The target is a hemerythrin family protein from Clostridia: MKALFTPSLLTGDEMIDTHHKELFKRANDLFESIENKESAEKVQETLGFLADYTTYHFSEEEKLMEEVQYPKTEDHKKMHAALVEDVKNLALKLAAEGPTKDFEDQVNQKVVEWLYTHIKVNDQELAEYKNVRSQMDNLQ

The starting binder is a nanobody: EVQLVESGGGLVQAGESLRLSCAASGSIFSVRGKGWYRQPPGKQREGVAAILQSGTILYAESVKGRFAISKANAKNTVYLQMNSLRPEDTAVYYCKVHKGLSKYWGQGTQVTVSS

In silico complex, binder last:
Amino acid sequence: MKALFTPSLLTGDEMIDTHHKELFKRANDLFESIENKESAEKVQETLGFLADYTTYHFSEEEKLMEEVQYPKTEDHKKMHAALVEDVKNLALKLAAEGPTKDFEDQVNQKVVEWLYTHIKVNDQELAEYKNVRSQMDNLQ
Amino acid sequence: EVQLVESGGGLVQAGESLRLSCAASGSIFSVRGKGWYRQPPGKQREGVAAILQSGTILYAESVKGRFAISKANAKNTVYLQMNSLRPEDTAVYYCKVHKGLSKYWGQGTQVTVSS
């Protein structure tokens, strides 16, 4: 399993794009740990690194949304909270059942496919809003 | 590469209206952040209005209620309807778009509002 970060996922914001590339890297580290048949403990640790970075990234993105007074901030935060809950459920699934093919497929579906859609529909608009807002404010 | 051509500028009396157009051509796929900027005589360029890909609209406070931005996606054109024009609206008006990190500007159209 491999999560591909393609140019179509770029938002044009350096912070957001850097964080998204790291999210995809950590998702791939998790997939590699399963493919290499690493211990359940190591797979859980790798999922932990992905979960921690997800929380960090959402926190930074939410700070940005408040900073620029993004109109869709509350809807965007709800989407973030939903992913955080799904990652918690994946951690429980991993602990109960181990790093099965079904677990790997659920990570791809609930995290990687979610990221593709969230970035293209929501994060690209946030980056566009920030950029235009900044240029209008700074040119005064 | 993206090319932008503004039109619709001219000389008008205070209180009158003008409509600016900006036609985009070239590699316009995924062009975003379509907007109007102006440079008054002796001043820095300032933002006027923008329309995002989603349809979200931003206005500078000085033009709210008087100016209206719109777009015609089928024509790859963005418009600025300028009503109740004032002498302080005198400026060169520029159209701008983003494509990724690149910014593309038109050559500008002069708007002059006499008292």
């Amino acid at each position: 399993m491999k999560a591909l970060f393609t140019p179509s996922l770029l938002t044009g914001d350096e912070m957001i794009d850097t964080h998204h590339k790291e999210l995809f890297k950590r998702a791939n580290d998790l997939f590699e740990s399963i493919e290499n048949k690493e211990s359940a403990e190591k797979v859980q640790e790798t999922l932990g690194f992905l979960a921690d970075y997800t929380t960090y990234h959402f926190s930074e993105e939410e700070k940005l949304m408040e900073e620029v007074q993004y109109p869709k901030t509350e809807d965007h935060k709800k989407m973030h909270a939903a992913l955080v809950e799904d990652v918690k459920n994946l951690a429980l699934k991993l602990a109960a059942e181990g790093p099965t093919k079904d677990f790997e497929d659920q990570v791809n579906q609930k995290v990687v496919e979610w990221l593709y859609t969230h970035i293209k529909v929501n994060d690209q608009e946030l980056a566009e809003y920030k950029n235009v807002r900044s240029q209008m404010d700074n040119l005064q | 590469e993206v090319q932008l051509v503004e039109s619709g500028g001219g000389l008008v009396q205070a209180g009158e209206s003008l409509r600016l157009s900006c036609a985009a051509s070239g590699s316009i796929f995924s062009v975003r952040g379509k907007g109007w900027y102006r440079q008054p005589p002796g001043k820095q360029r300032e933002g006027v209005a923008a329309i995002l890909q989603s349809g979200t609209i931003l206005y500078a406070e000085s033009v709210k209620g008087r100016f209206a931005i719109s777009k015609a996606n089928a024509k790859n054109t963005v418009y600025l309807q300028m009503n109740s024009l004032r002498p302080e609206d005198t400026a060169v008006y520029y159209c701008k778009v983003h494509k990724g990190l690149s910014k593309y500007w038109g050559q500008g159209t002069q708007v002059t509002v006499s008292s």

The site is a helical stretch of the target from Gln124 to Gln135, flanked by loops carrying Leu10 to Gly12, Pro71, Lys72, Met136 and Asp137. All structures and binding changes here are computed rather than measured. Numbering is sequential along each chain, not by an antibody scheme, and every mutation is in the nanobody.

## Mutant 1: Gln53Pro

In CDR2, the backbone of Gln53 hydrogen-bonds to target Glu128. With proline here, recognition of the target is predicted to deteriorate. No reliable binding pose emerges. Proline lacks a backbone NH, which may matter in this setting, and the starting design stays.

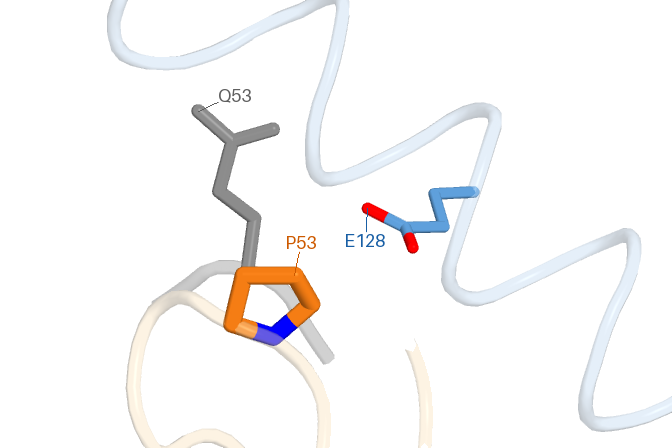
Gln53Pro with target Glu128, showing the old side chain in gray, the new in orange and target residues in blue. Here and below, any dashes link polar atoms that lie close in one sampled model; the text follows the consensus of the predictions, so the two can differ.

## Mutant 2: Thr56Val and His98Gln

Thr56 in CDR2 hydrogen-bonds to target Glu125, and His98 in CDR3 to target Asn131. Of the two designs, the better predicted binder is the mutant, which becomes the running best. Val56 rests against target Lys72 and Tyr129, and Gln98 against Glu128. Valine may suit its aromatic neighbor better than a hydroxyl does, but neither mutation can be credited alone.

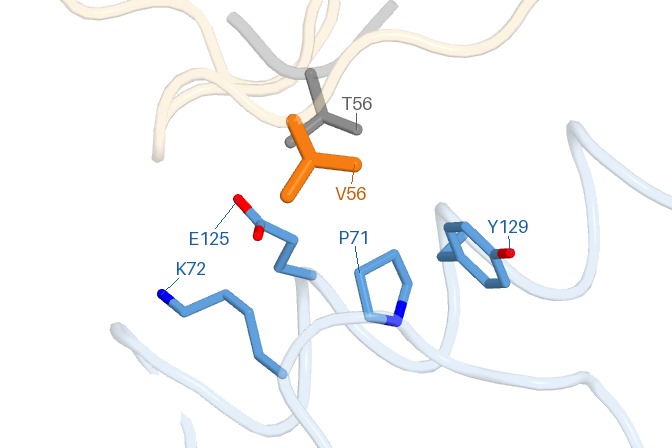
Thr56Val with target Pro71, Lys72, Glu125 and Tyr129.

## Mutant 3: Leu52Phe

Leu52 in CDR2 lies against target Glu125, Glu128 and Tyr129. In silico, the mutant's affinity improves greatly, and it becomes the running best. Phe52 keeps those contacts and also reaches target Val132. The larger ring probably covers this face of the helix more completely.

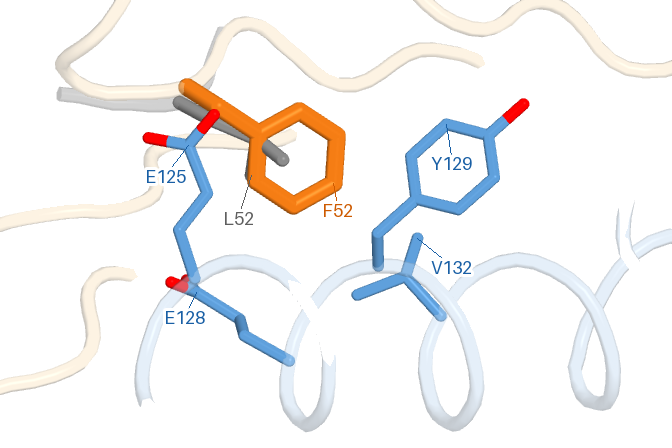
Leu52Phe with target Glu125, Glu128, Tyr129 and Val132.

## Mutant 4: Gln98Leu and Leu101Gly

In CDR3, Gln98 touches target Glu128, while Leu101 meets target Leu10 and Thr11. Against the running best, this pair likely loses on binding and is dropped. Leu98 still touches Glu128, but Gly101 makes no lasting contact, so lost packing against the target loop is a plausible cause.

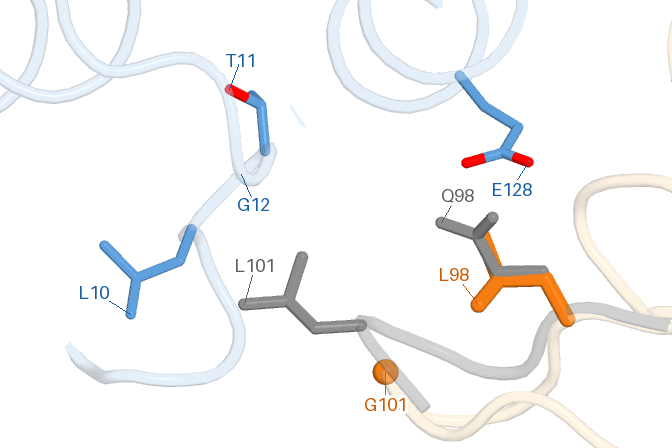
Gln98Leu and Leu101Gly with target Leu10, Thr11, Gly12 and Glu128.

## Mutant 5: Leu101Gly

Now only Leu101, which leans on target Leu10 and Thr11, changes. The predicted affinity trails that of the running best. Glycine again loses hold of the loop, suggesting that the leucine side chain contributes and that its removal could explain the previous result.

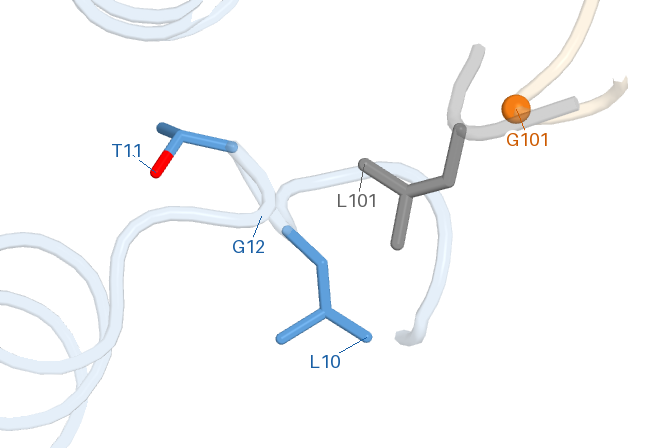
Leu101Gly with target Leu10, Thr11 and Gly12.

## Mutant 6: Phe52Leu and Leu58Gly

Phe52 spans target Glu125, Glu128, Tyr129 and Val132, while Leu58, also in CDR2, covers Tyr129, Val132, Arg133 and Met136. With both mutations, recognition is expected to deteriorate sharply. Leu52 retains only Glu125 and Tyr129, and Gly58 just grazes Arg133 and Met136. Both reduce hydrophobic coverage, but undoing Leu52Phe could account for a large loss by itself.

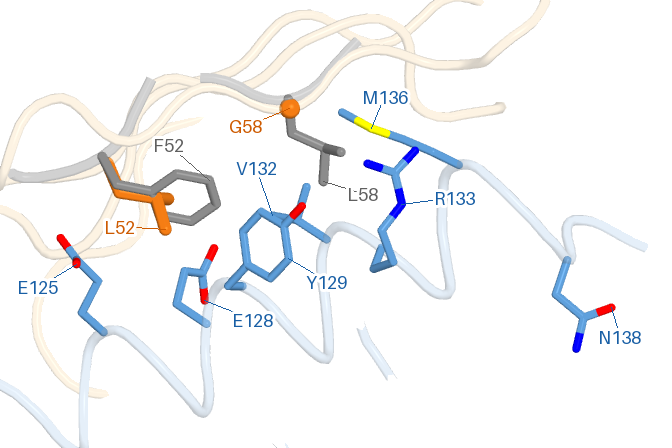
Phe52Leu and Leu58Gly with target Glu125, Glu128, Tyr129, Val132, Arg133 and Met136.

## Mutant 7: Phe52Glu

The ring lying across target Glu125, Glu128, Tyr129 and Val132 gives way to a carboxylate. The better predicted binder is the running best, by far. Glu52 packs only against Glu125 and sits near both target glutamates, so charge repulsion probably compounds the lost packing.

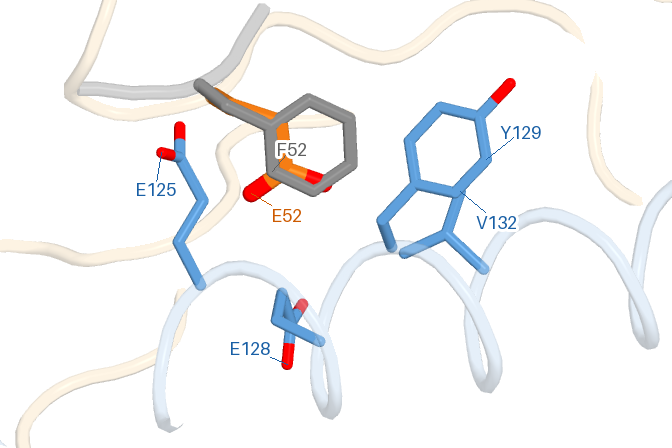
Phe52Glu with target Glu125, Glu128, Tyr129 and Val132.

## Mutant 8: Gln53Tyr, Ser54Asp and Leu101Gln

The Gln53 backbone now hydrogen-bonds to target Glu125. Ser54 bonds to Glu125 through both backbone and side chain and touches target Lys72, while Leu101 meets Leu10 and Thr11. In silico, affinity declines steeply relative to the running best. Tyr53 rests on Glu125, and Gln101 bonds to the Leu10 backbone. Asp54 forms a salt bridge with Lys72 but puts negative charge beside Glu125 in place of hydrogen bonds, a possible cause that is not isolated here.

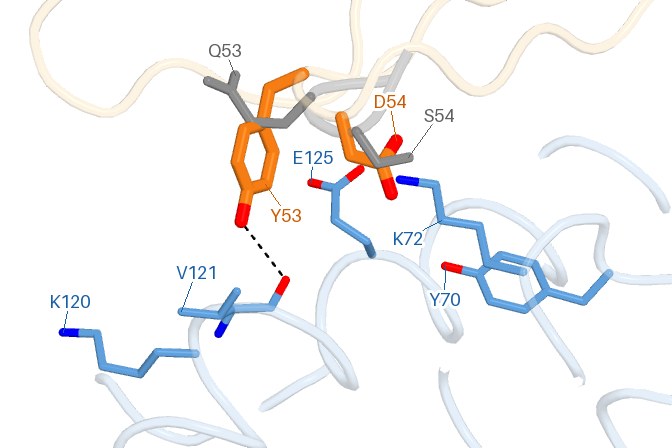
Gln53Tyr and Ser54Asp with target Lys72, Lys120, Val121 and Glu125.

## Mutant 9: Gly33Ser, Gln53Pro and Ile57Glu

Backbone hydrogen bonds link Gly33 in CDR1 to target Glu128 and Gln53 to target Glu125, while Ile57 has no stable contact. This trio likely wins on binding and becomes the running best. Ser33 bonds to and packs against Glu128, Pro53 rests on Glu125, and Glu57 makes no stable contact either. The binder's Arg32 gains hydrogen bonds to the backbone of target Leu10 and Thr11. Better CDR1 anchoring may be responsible, though credit cannot be divided. Proline, unfavorable earlier, is evidently tolerated in this background.

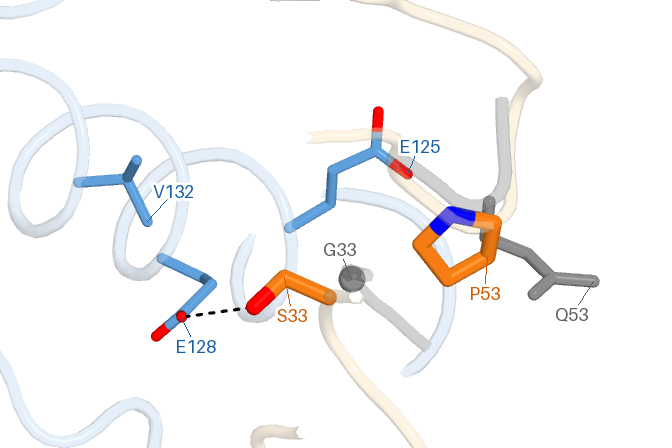
Gly33Ser and Gln53Pro with target Glu125, Glu128 and Val132.

## Mutant 10: Tyr59Ser

Tyr59 in CDR2 only brushes target Met136. The mutant's predicted affinity roughly equals that of the running best, which stays. Serine brushes Met136 too, so the ring apparently adds little.

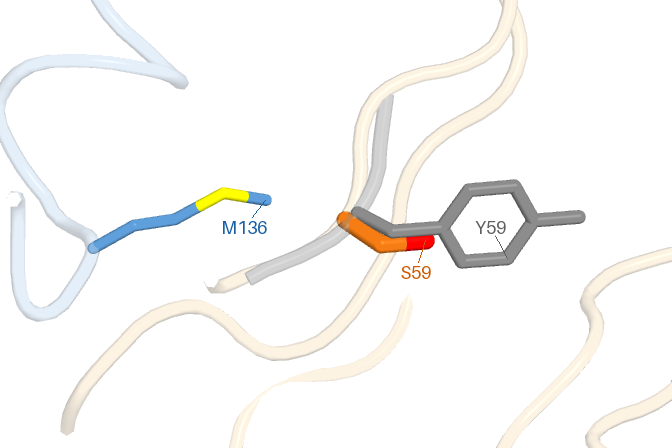
Tyr59Ser with target Met136.

## Mutant 11: Pro53Arg

Pro53 rests on target Glu125. With arginine here, recognition is expected to continue about unaltered, and proline is kept. Arg53 bonds to the backbone of target Lys120, and its own backbone bonds to Glu125. These bonds may merely offset the loss of proline's packing and rigidity.

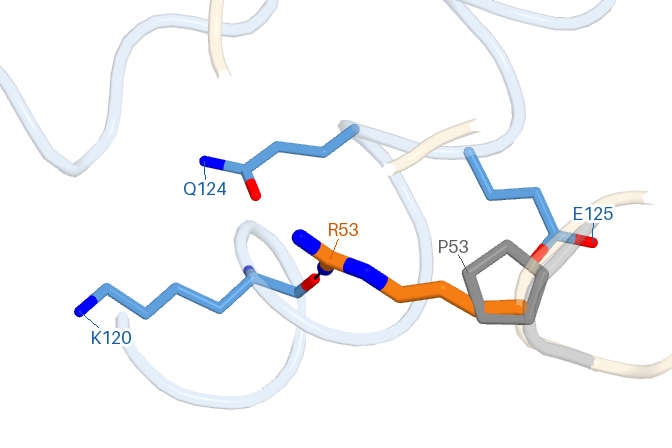
Pro53Arg with target Lys120, Gln124 and Glu125.

## Mutant 12: Phe52Asn and Lys96Tyr

Phe52 covers the target helix from Glu125 to Val132, and Lys96 in CDR3 forms a salt bridge with Glu128. Of the two designs, the running best is the far better predicted binder. Asn52 offers only hydrogen bonding to Glu125, and Tyr96 scarcely reaches Glu128 and Val132. Lost ring packing and the lost charge pair could both contribute.

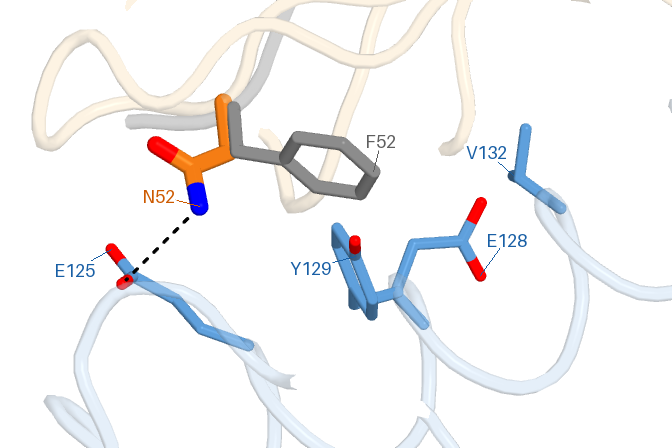
Phe52Asn with target Glu125, Glu128, Tyr129 and Val132.

## Mutant 13: Ser33Gly, Val56Ile and Leu101Pro

Ser33 bonds to target Glu128, Val56 sits against Pro71, Lys72 and Tyr129, and Leu101 touches Leu10. In silico, affinity declines relative to the running best. Ile56 adds target Tyr70 and Pro101 adds Thr11, but Gly33 loses contact and the binder's Arg32 loses its bonds to the target loop. Weaker CDR1 anchoring may outweigh the extra packing.

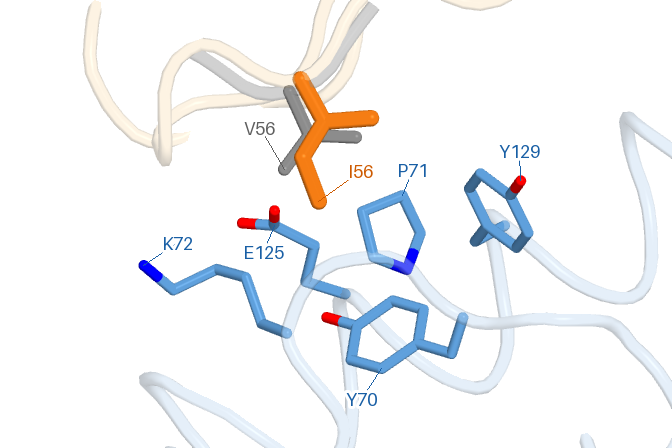
Val56Ile with target Tyr70, Pro71, Lys72, Glu125 and Tyr129.

## Mutant 14: Ser54Glu, Leu58Glu and Tyr59Arg

Ser54 bonds to target Glu125, Leu58 covers Tyr129, Val132, Arg133 and Met136, and Tyr59 brushes Met136. Against the running best, these mutations likely lose heavily on binding. Glu54 pairs with target Lys72 but gives up Glu125, Glu58 bonds to Tyr129 but leaves Val132, and Arg59 remains marginal. The new polar contacts seem a poor exchange for serine's bonds and leucine's hydrophobic fit.

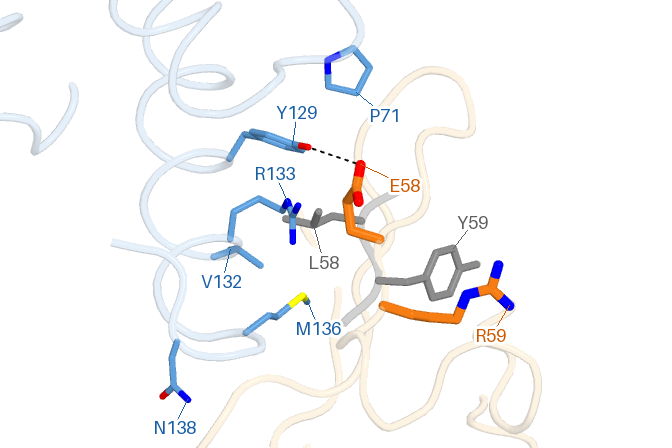
Leu58Glu and Tyr59Arg with target Tyr129, Val132, Arg133 and Met136.

## Mutant 15: Ser54Tyr

Ser54, which touches target Lys72 and hydrogen-bonds to Glu125, changes alone. The predicted affinity trails far behind that of the running best. Tyr54 makes backbone bonds to Lys72 and Glu125 and lies against Val121 and Glu125, but the side-chain bond is gone. This spot probably needs a small hydrogen-bond donor, which also fits the aspartate and glutamate results.

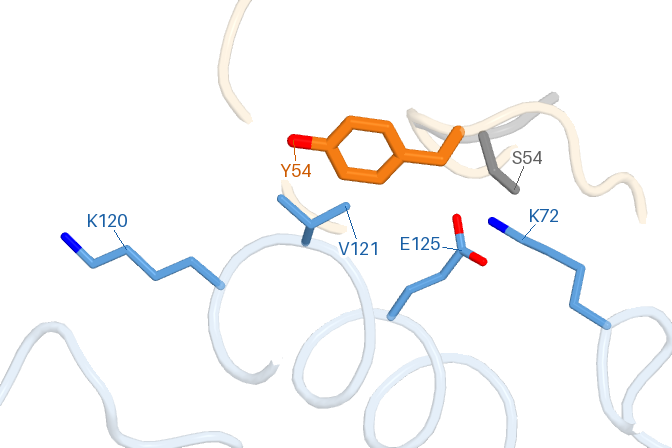
Ser54Tyr with target Lys72, Lys120, Val121 and Glu125.

## Mutant 16: Arg32Lys and Leu101Lys

Arg32 bonds to the backbone of target Leu10 and Thr11 and lies against Gln124 and Glu128, while Leu101 touches Leu10. With both lysines, recognition is predicted to deteriorate severely. Neither holds a contact, the binder shifts, and its Ser33 loses Glu128. Positive charge may be no substitute for arginine's branched hydrogen-bonding group or leucine's packing.

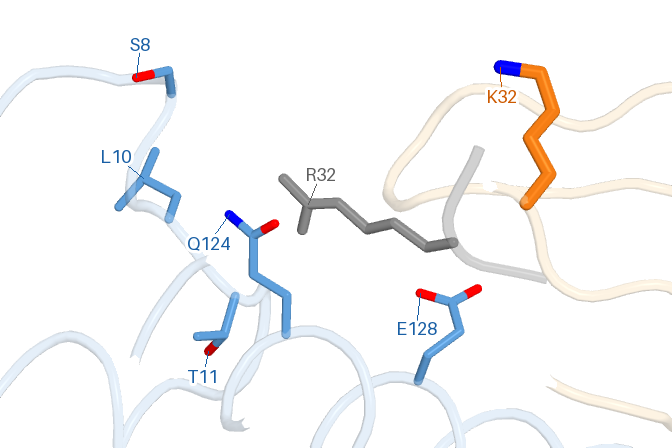
Arg32Lys with target Leu10, Thr11, Gln124 and Glu128.

## Mutant 17: Ser33Tyr, Pro53Tyr and Leu101Ser

Ser33 bonds to target Glu128, Pro53 rests on Glu125, and Leu101 touches Leu10. The better predicted binder is the running best, by a wide margin. Tyr33 packs against Glu128 and Val132 without the hydrogen bond, Tyr53 bonds to Glu125 through its backbone, and Ser101 loses contact. The binder's Arg32 also releases the target loop, perhaps displaced by its bulkier neighbor.

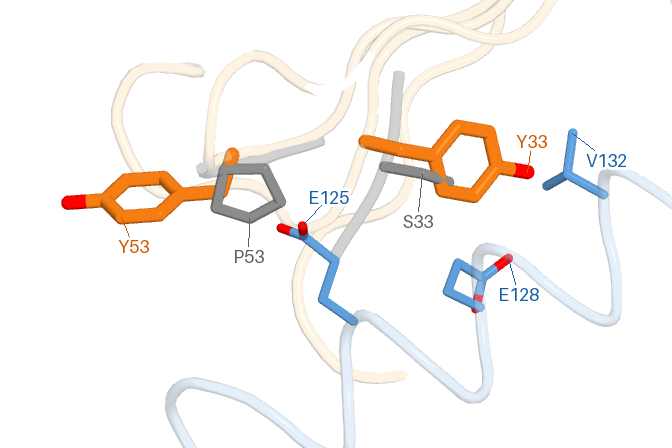
Ser33Tyr and Pro53Tyr with target Glu125, Glu128 and Val132.

## The final design

The best design overall is mutant 9, carrying Gly33Ser, Leu52Phe, Gln53Pro, Thr56Val, Ile57Glu and His98Gln. It is predicted to bind far better than the start, with a confidently modelled interface.

Its sequence is: EVQLVESGGGLVQAGESLRLSCAASGSIFSVRSKGWYRQPPGKQREGVAAIFPSGVELYAESVKGRFAISKANAKNTVYLQMNSLRPEDTAVYYCKVQKGLSKYWGQGTQVTVSS

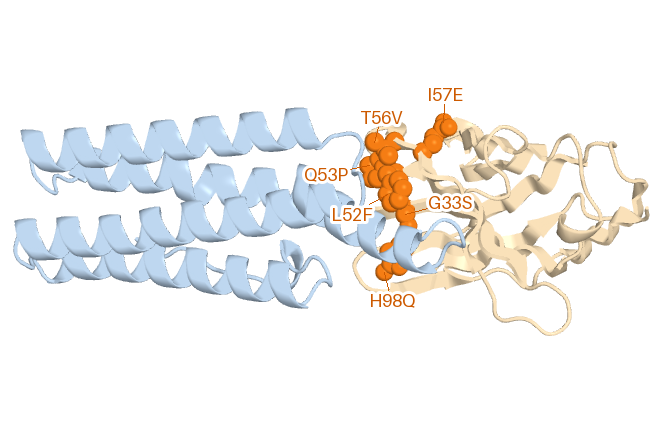
The final complex, with the target in pale blue, the binder in pale orange and side chains that differ from the start as orange spheres.

The predictions favor hydrophobic coverage of the target helix around Tyr129 and Val132, most clearly by phenylalanine at binder position 52, with Val56 and Leu58 alongside. They also favor polar partners for the target's glutamates: a small serine at 54 for Glu125 and, on evidence from combined mutations, Ser33 and Lys96 for Glu128. The target loop at Leu10 and Thr11 appears best held by the hydrogen bonds of Arg32 and the packing of Leu101.

Binder position 59 seems permissive, and 53 accepts proline or arginine in the final background. The predictions disfavor acidic side chains near target Glu125 and Glu128, even when they pair with Lys72, as well as bulk at binder position 54 and removal of the side chain at 101.